What a binder needs on the hydrophobic face of ScpB

The surface this binder has to cover is mostly greasy: leucines and phenylalanines from several helices, edged by loops and a scattering of charged residues. It belongs to ScpB, a subunit of the SMC-Scp complex, from the Parcubacteria group. ScpB proteins help SMC complexes organise bacterial chromosomes. The binder is a 71-residue helical minibinder.

Target sequence, ScpB: MSTVSKIESLLFISHQPLSVKKLASLIGAQSAEIKEAIEQLTQKYNQKDSGVILQKIGHSVHLVTAGDNAKLVKDYIKDETTGELTRPSLEALTIIAYRGPITKYELEQIRGVNCSLILRNLLMRGLIEANEDKKKMTTYYQITHEFLKFLGLAESRELPNFEQLHSHEVMQKLIDQNTQSSE

Binder sequence at the start: GETVEEKFERLERQLEKVKRLIAEGASKRRIKRAKRKLYRLARKTYRSISDLESIKRAFQTAVEILLVDLQ

This is the structural model for those sequences.
């Protein structure tokens, strides 16, 4: 896969701007190559009718929604945080509560579906938090201390049936069963 | 229509019914049918909530549903 493709994927999944230096480290490429690839992505995204643009912030870049769609996006996000908590979001919250700290990749392996919007919803509601592991250059999710406190618990292992539901095999089987039924 | 509280009450009653059927050793077919109703009620109830207290209640019922699915 090209350097352009690799950068695009990292920016798509990232919750925050990534520096040229960080991208170079993650991909194993020289900064000059990263900068050239960023220019290609700028030309790809920053067009008149694009809904997604590449934003430069200092020495960092981020994929963001187009400013012309700001009201549309704000209204959609407002509905997500003030409206309905869906069953898929509750399933993800439960998995994160029992299996956290957990990566997006690990959550998606258990759920069998993309979890980007679900994670964003849970983050915006203050039910989960994201933490970076510098060594592995990945993001882990876990329930917030505030949510644990609201449940009356000091830590996740106090959750009901923790040992049973903490098992990856058990959680995977439950999610596979519910996802396939399309309920 | 039905209030959020009424939806939770129905959901929780159905959850207790499924638990009771499992404890009594009811047939797999009867338990499966009761579980399908449970999932339907859960979906309807969860779509109606946004406040933190209701989210806690929904989380607690979601855990209970996962536990009955193990049996």
């Amino acid at each position: 896969m090209s350097t352009v493709s690799k950068i695009e994927s990292l920016l798509f999944i990232s919750h925050q701007p990534l520096s040229v230096k960080k991208l170079a480290s993650l991909i194993g490429a020289q900064s000059a190559e990263i900068k050239e690839a960023i220019e290609q992505l700028t030309q790809k995204y920053n067009q008149k009718d694009s809904g997604v643009i590449l934003q430069k912030i200092g020495h960092s870049v981020h994929l963001v929604t187009a400013g012309d769609n700001a009201k549309l996006v704000k209204d959609y996000i407002k509905d997500e945080t003030t409206g309905e908590l869906t069953r898929p979001s509750l399933e993800a919250l439960t998995i994160i509560a029992y299996r956290g700290p957990i990566t997006k990749y690990e959550l998606e392996q258990i759920r069998g579906v993309n979890c980007s919007l679900i994670l964003r919803n849970l983050l915006m509601r203050g039910l989960i938090e994201a933490n970076e592991d510098k060594k592995k250059m990945t993001t882990y999710y876990q329930i917030t201390h505030e949510f644990l406190k609201f449940l009356g618990l000091a830590e996740s292992r106090e959750l009901p049936n923790f040992e049973q539901l903490h098992s990856h095999e058990v959680m995977q089987k439950l999610i596979d069963q519910n996802t396939q039924s399309s309920e | 229509g039905e209030t959020v509280e009424e939806k939770f009450e129905r959901l929780e009653r159905q959850l207790e019914k499924v638990k009771r059927l499992i404890a009594e050793g009811a047939s797999k077919r009867r338990i499966k049918r009761a579980k399908r109703k449970l999932y339907r009620l859960a979906r309807k109830t969860y779509r109606s909530i946004s406040d933190l207290e209701s989210i806690k209640r929904a989380f607690q019922t979601a855990v209970e549903i996962l536990l009955v699915d193990l049996q």

On the target, the hydrophobic part includes L90, L93, A97, F147, F150, L151, L165, V170 and L174. E84, R87, E91, D176 and N178 add charge and polarity around it. Nobody has tested binding here; structures and outcomes alike are computed by a prediction model, not measured. The starting binder has no reliably predicted placement on the target, so its contacts can't be listed. Each variant below is compared with the working design, meaning the best one so far.

1. The first variant carries R43H on helix 2 of the binder, plus L52I and I55L on helix 3. With no dependable placement to begin from, there are no old contacts to describe. All told, the R43H, L52I, I55L variant is predicted to bind the target more weakly, by a clear margin. It has no trustworthy placement either, so the contacts offer no explanation. The working design stays as it was.

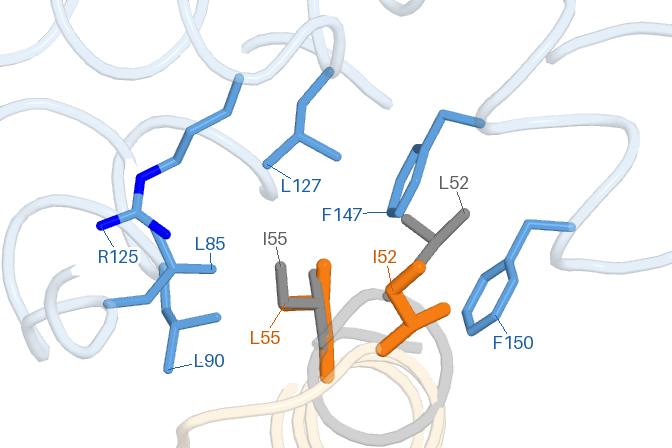
Close-up of L52I and I55L with target residues L85, L90, R125, L127, F147 and F150; old side chains are gray, new ones orange and the target's blue. These views use one predicted model apiece and draw its polar contacts as dashes; the description keeps to bonds found in a majority of the models.

2. Next come L52F and F59M, both on helix 3. One brings in an aromatic ring and the other takes one away. Again, the old side chains have no dependable contacts to report. The outcome of L52F with F59M for engagement of the target is a predicted loss, a plain one. The model still can't place the binder, so neither replacement can be singled out. Both are dropped.

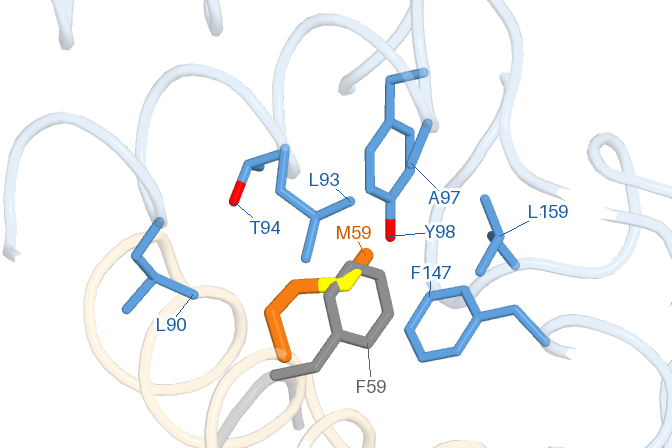
Close-up of F59M with target residues L90, L93, T94, A97, Y98, F147 and L159.

3. This variant combines R47K on helix 2 with A62L and L67I on helix 3. The starting design still gives no contacts for the old residues. Per the model, the three together probably boost affinity for the target, and by a large amount. The binder now has a predicted placement: L62 rests against the target's L90 and E91, I67 against P160 and N161, while K47 only grazes E84. The larger side chain at 62 plausibly adds greasy contact, but the three changes aren't separated. All three are carried forward.

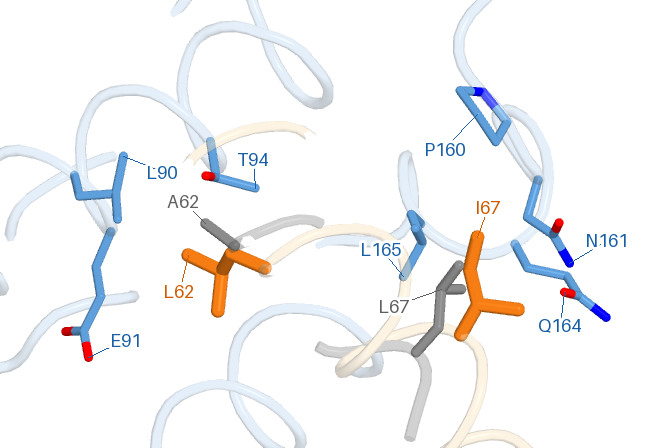
Close-up of A62L and L67I with target residues L90, E91, T94, P160, N161, Q164 and L165.

4. On the new working design, Y46H changes helix 2 and L66E changes helix 3. Y46 lies against the target's R87 and L90, and L66 against L174. Y46H with L66E in the binder is expected to lower affinity for the target severely. H46 still touches L90 and hydrogen-bonds to R87, and E66 stays near L174, but R43 loses its contact with S182. A likely problem is the charge E66 puts beside a leucine, though Y46H could share the blame. Neither is kept.

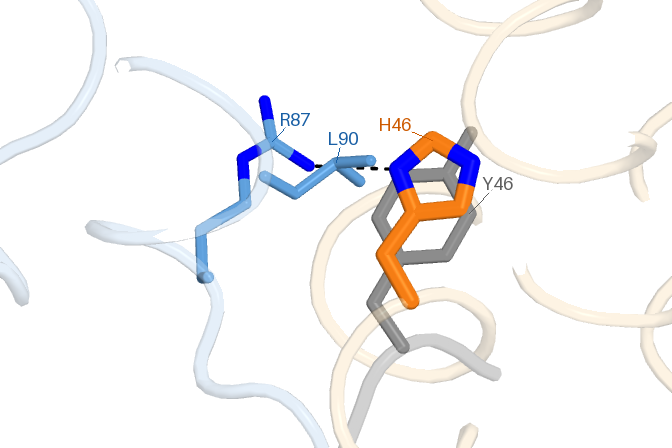
Close-up of Y46H with target residues R87 and L90.

5. I55S is a single replacement on helix 3. I55 sits against the target's L85 and L127. All told, the I55S variant is predicted to bind the target far more weakly. The model no longer places the binder with any assurance. Serine is small and polar, so it probably gives up the greasy contact that isoleucine makes with those two leucines. I55 stays.

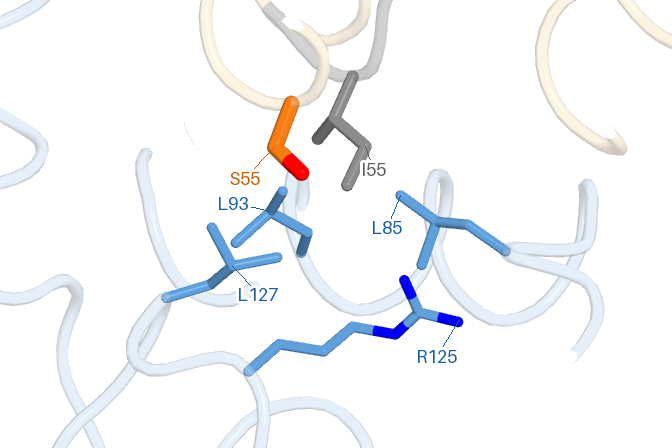
Close-up of I55S with target residues L85, L93, R125 and L127.

6. L52M is another lone replacement on helix 3. L52 contacts the target's F150. The outcome of L52M for engagement of the target is a predicted improvement, a clear one. M52 keeps F150 and adds L127, perhaps because methionine's side chain is long and flexible. Contacts shift elsewhere too: Y39 gains Q177, L66 gains L165, L62 trades E91 for L174, and L70 lets go of L174. M52 joins the working design.

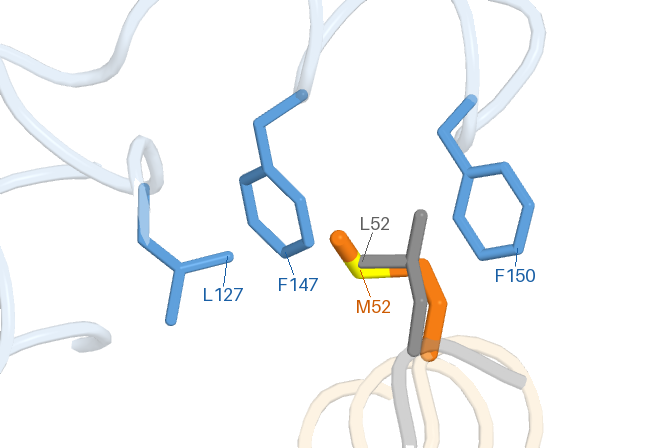
Close-up of L52M with target residues L127, F147 and F150.

7. Three replacements arrive together: K32M on helix 2, S48K in the loop between helices 2 and 3, and L70H on helix 3. K32 has no lasting contact with the target, S48 only brushes E84, and L70 leans on V170. Per the model, the trio probably lowers affinity for the target, and steeply. The placement is lost, so no new contacts can be read. Swapping leucine for the more polar histidine beside V170 may hurt, but nothing here isolates it. The working design is unchanged.

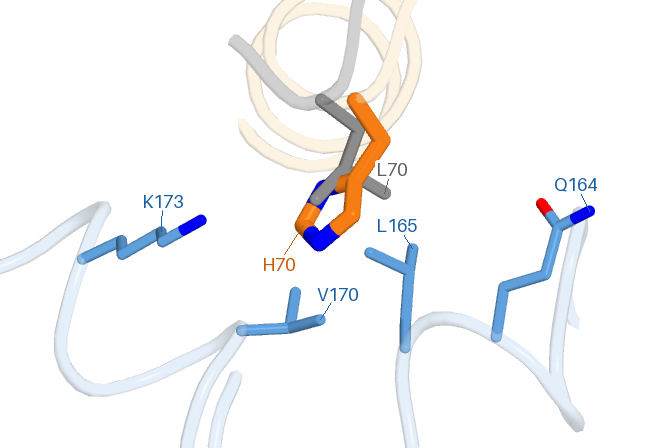
Close-up of L70H with target residues Q164, L165, V170 and K173.

8. Here Y39K on helix 2 is paired with I49L in the loop. Y39 touches the target's Q177 and S181. I49 rests its side chain on L85 and also shares a backbone-to-backbone hydrogen bond with it. Y39K with I49L in the binder is expected to raise affinity for the target, by a clear step. Yet K39 has no steady contact, L49 keeps only the backbone hydrogen bond, and S50 loses E84. The listed contacts don't explain the gain. Both replacements are carried forward.

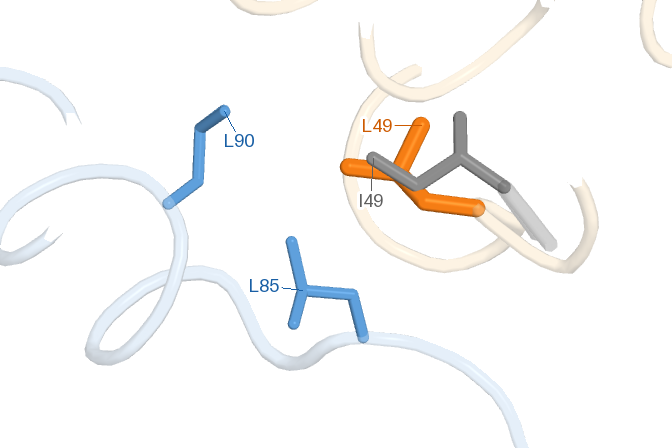
Close-up of I49L with target residues L85 and L90.

9. K47R on helix 2 and L62V on helix 3 come next. K47 just reaches E84, while L62 is nestled against the target's L90 and L174. All told, the K47R, L62V variant is predicted to bind the target much more weakly. R47 has no steady contact, V62 holds L90 but swaps L174 for T94, and L66 loses both L165 and V170. Valine is shorter than leucine, which may be why L174 is given up. The effect of K47R can't be separated, and both are dropped.

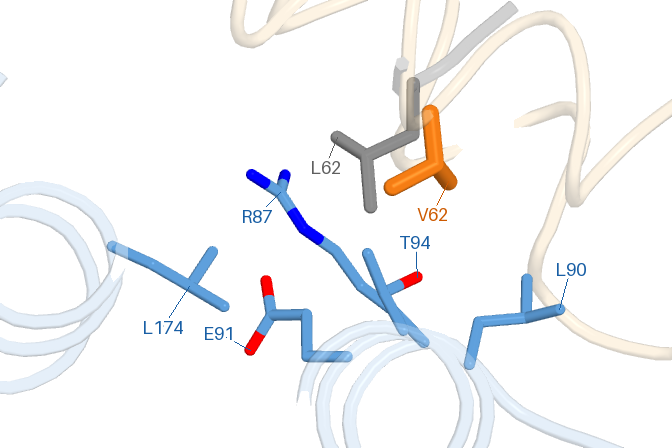
Close-up of L62V with target residues R87, L90, E91, T94 and L174.

10. I55K and L70V both fall on helix 3. In the working design I55 contacts the target's L85, and L70 contacts Q164 and K173. The outcome of I55K with L70V for engagement of the target is a predicted loss, and a large one. The model can't settle on a placement. A charged lysine is probably a poor substitute for isoleucine against a leucine, although L70V may contribute. Neither is adopted.

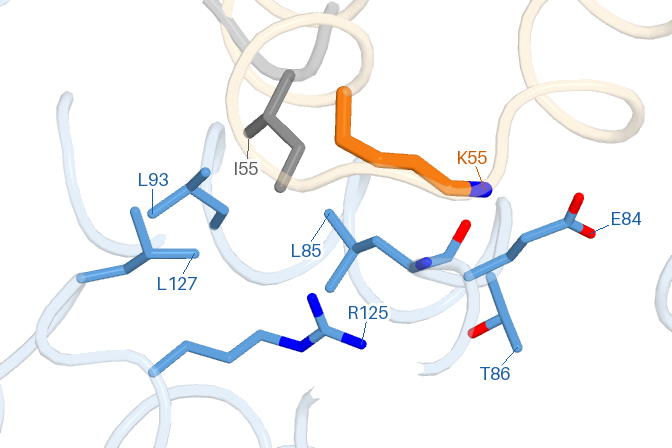
Close-up of I55K, laid onto the earlier design's placement, with target residues E84, L85, T86, L93, R125 and L127.

11. I55L, seen earlier in a group, is now tried alone. I55 still rests on the target's L85. Per the model, I55L probably lowers affinity for the target, again by a large amount. The placement falls apart. Leucine is as greasy as isoleucine and the same size, so the difference presumably lies in where the side chain branches. I55 is retained.

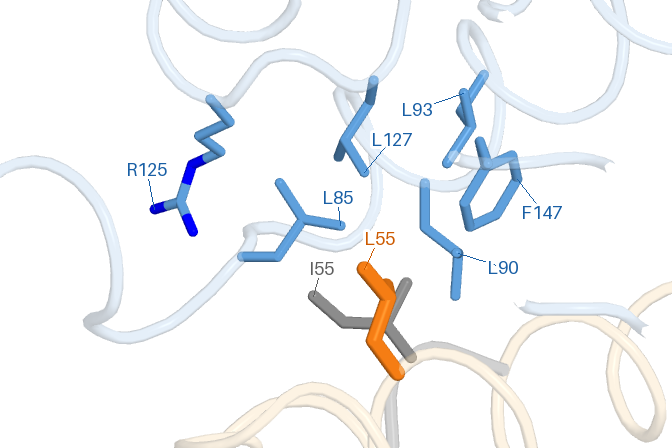
Close-up of I55L with target residues L85, L90, L93, R125, L127 and F147.

12. Y46I is a single replacement on helix 2. Y46 lies over the target's R87 and L90. Y46I in the binder is expected to lower affinity for the target drastically. No dependable placement remains. Isoleucine could still suit L90, but it lacks tyrosine's aromatic ring and hydroxyl, which probably matter beside R87. Y46 stays.

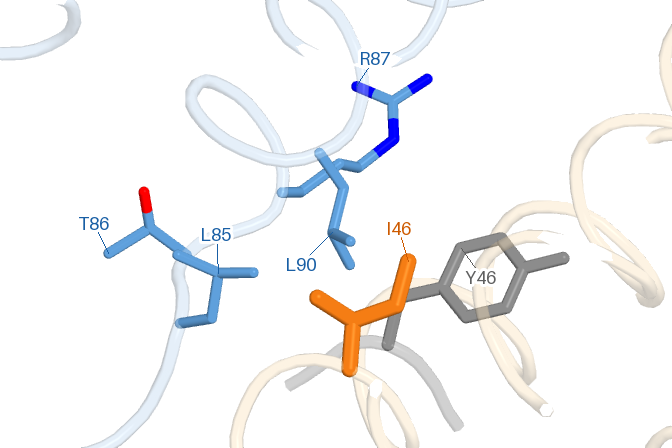
Close-up of Y46I with target residues L85, T86, R87 and L90.

13. This variant has R43K on helix 2, S48R in the loop and L66G on helix 3. R43 forms a salt bridge with the target's D176 and touches N178. S48 brushes E84, and L66 is packed among L165, V170 and L174. All told, the R43K, S48R, L66G variant is predicted to bind the target far more weakly. R48 gains a salt bridge with E84, but K43 loses D176 and barely meets R87, and G66 only skims L174, Q177 and N178. Glycine has no side chain to fill the greasy spot, a probable cause, though R43K may add to it. The working design stands.

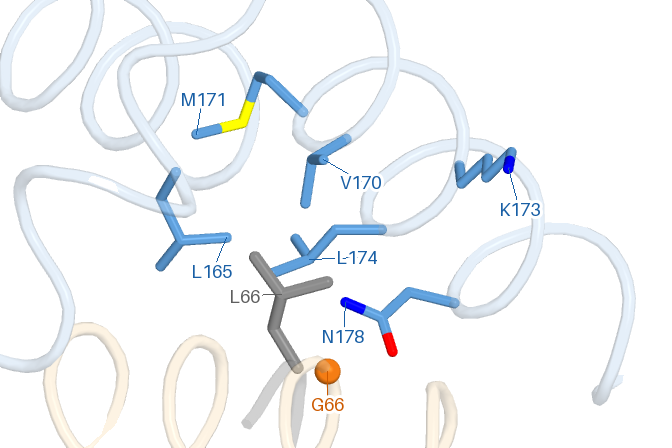
Close-up of L66G with target residues L165, V170, M171, K173, L174 and N178.

14. S50P in the loop is combined with L62H on helix 3. S50 lightly touches the target's E84, and L62 sits against L90 and L174. The outcome of S50P with L62H for engagement of the target is a predicted loss, a heavy one. H62 contacts L90 and T94 but not L174, and L66 loses L165 and V170. A new hydrogen bond from D69 to N178 doesn't make up for it. Histidine is more polar than leucine, which may suit this greasy spot poorly, but S50P is not ruled out. Both are discarded.

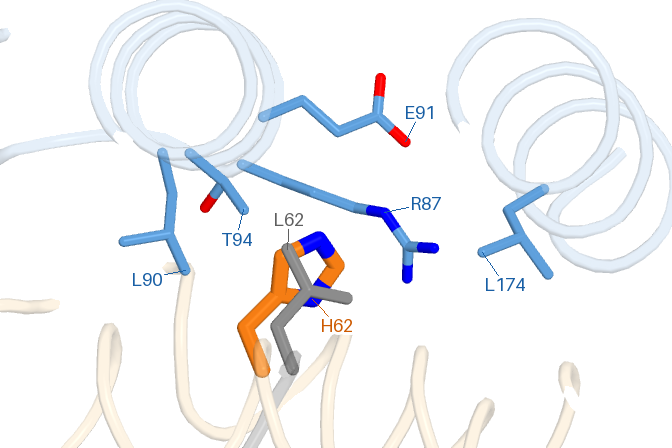
Close-up of L62H with target residues R87, L90, E91, T94 and L174.

15. F59S and L66F are both on helix 3. F59 has the broadest set of contacts, touching the target's L93, T94, A97, F147, L151 and L159. L66 meets L165, V170 and L174. Per the model, F59S with L66F probably lowers affinity for the target, and greatly. The placement disappears. Serine can't replace the large greasy surface of phenylalanine, so F59S is a likely culprit, but L66F came with it. Neither is kept.

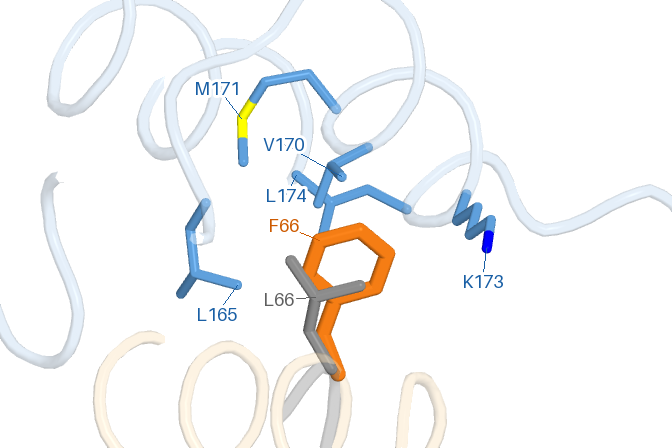
Close-up of L66F, laid onto the earlier design's placement, with target residues L165, V170, M171, K173 and L174.

16. L49M in the loop joins K56A and L66V on helix 3. L49 has its backbone hydrogen bond with the target's L85. K56 hydrogen-bonds through its side chain to the backbone of F150 and also touches L151. L66 is in contact with L165, V170 and L174. L49M, K56A and L66V in the binder are expected to lower affinity for the target by a wide margin. No placement survives. Alanine can't make K56's hydrogen bond, one plausible cost among three changes. The working design is untouched.

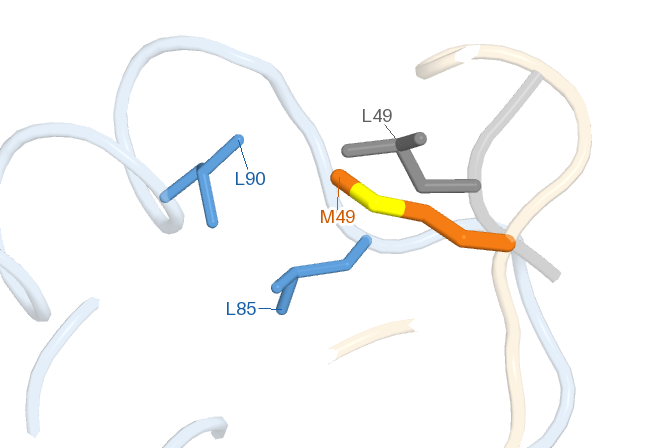
Close-up of L49M with target residues L85 and L90.

17. V63E is a single replacement on helix 3. V63 sits against the target's Y98 and P160. All told, the V63E variant is predicted to bind the target far more weakly. The model loses the placement. Glutamate probably pays a price for bringing its charge into a spot where valine meets a ring and a proline. V63 remains.

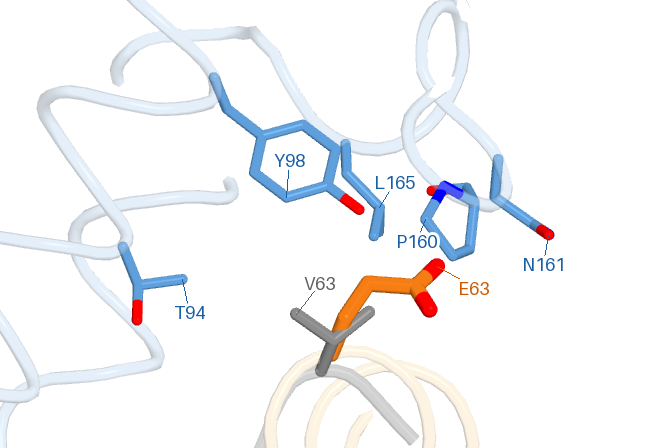
Close-up of V63E, laid onto the earlier design's placement, with target residues T94, Y98, P160, N161 and L165.

The overall best is therefore the working design left by the Y39K, I49L variant. It differs from the start by Y39K, R47K, I49L, L52M, A62L and L67I, and it is predicted to bind far better.

Final binder sequence: GETVEEKFERLERQLEKVKRLIAEGASKRRIKRAKRKLKRLARKTYKSLSDMESIKRAFQTLVEILIVDLQ

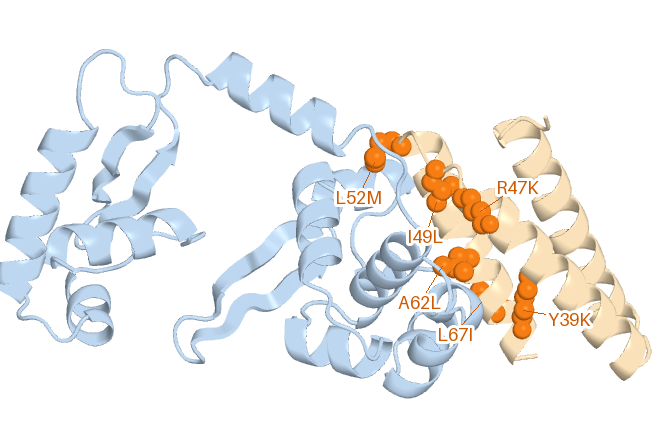
The whole final complex, with the target in pale blue, the binder in pale orange and the side chains that differ from the start as orange spheres.

What this target wants, as far as the predictions go, is a well-fitted greasy face on helix 3 with a few polar anchors around it. The firmest lessons come from replacements tried alone. Position 55 favors isoleucine: serine and even leucine are predicted to fail there, so greasiness alone isn't enough. Position 46 favors tyrosine over isoleucine, beside R87 and L90. Position 63 favors valine and not a glutamate, while position 52 favors methionine over leucine, reaching both L127 and F150.

Other lessons keep some doubt, because the edits came in groups. F59 covers the most target residues, and both variants that changed it are predicted to be worse, so a large aromatic looks worth keeping. Leucine looks best at 62, between L90 and L174, and at 66, near L165, V170 and L174. Glutamate, glycine, phenylalanine and valine at 66 all appear in losing combinations. L70 also seems better left alone.

Among the polar contacts, the predictions favor keeping R43 for its salt bridge with D176 and K56 for its hydrogen bond to the backbone of F150. Adding positive charge at position 48 to court E84 never appears in a predicted gain, even where a salt bridge forms. The main things to avoid are charged or shrunken side chains on the greasy face of helix 3, and the assumption that one greasy residue can stand in for another.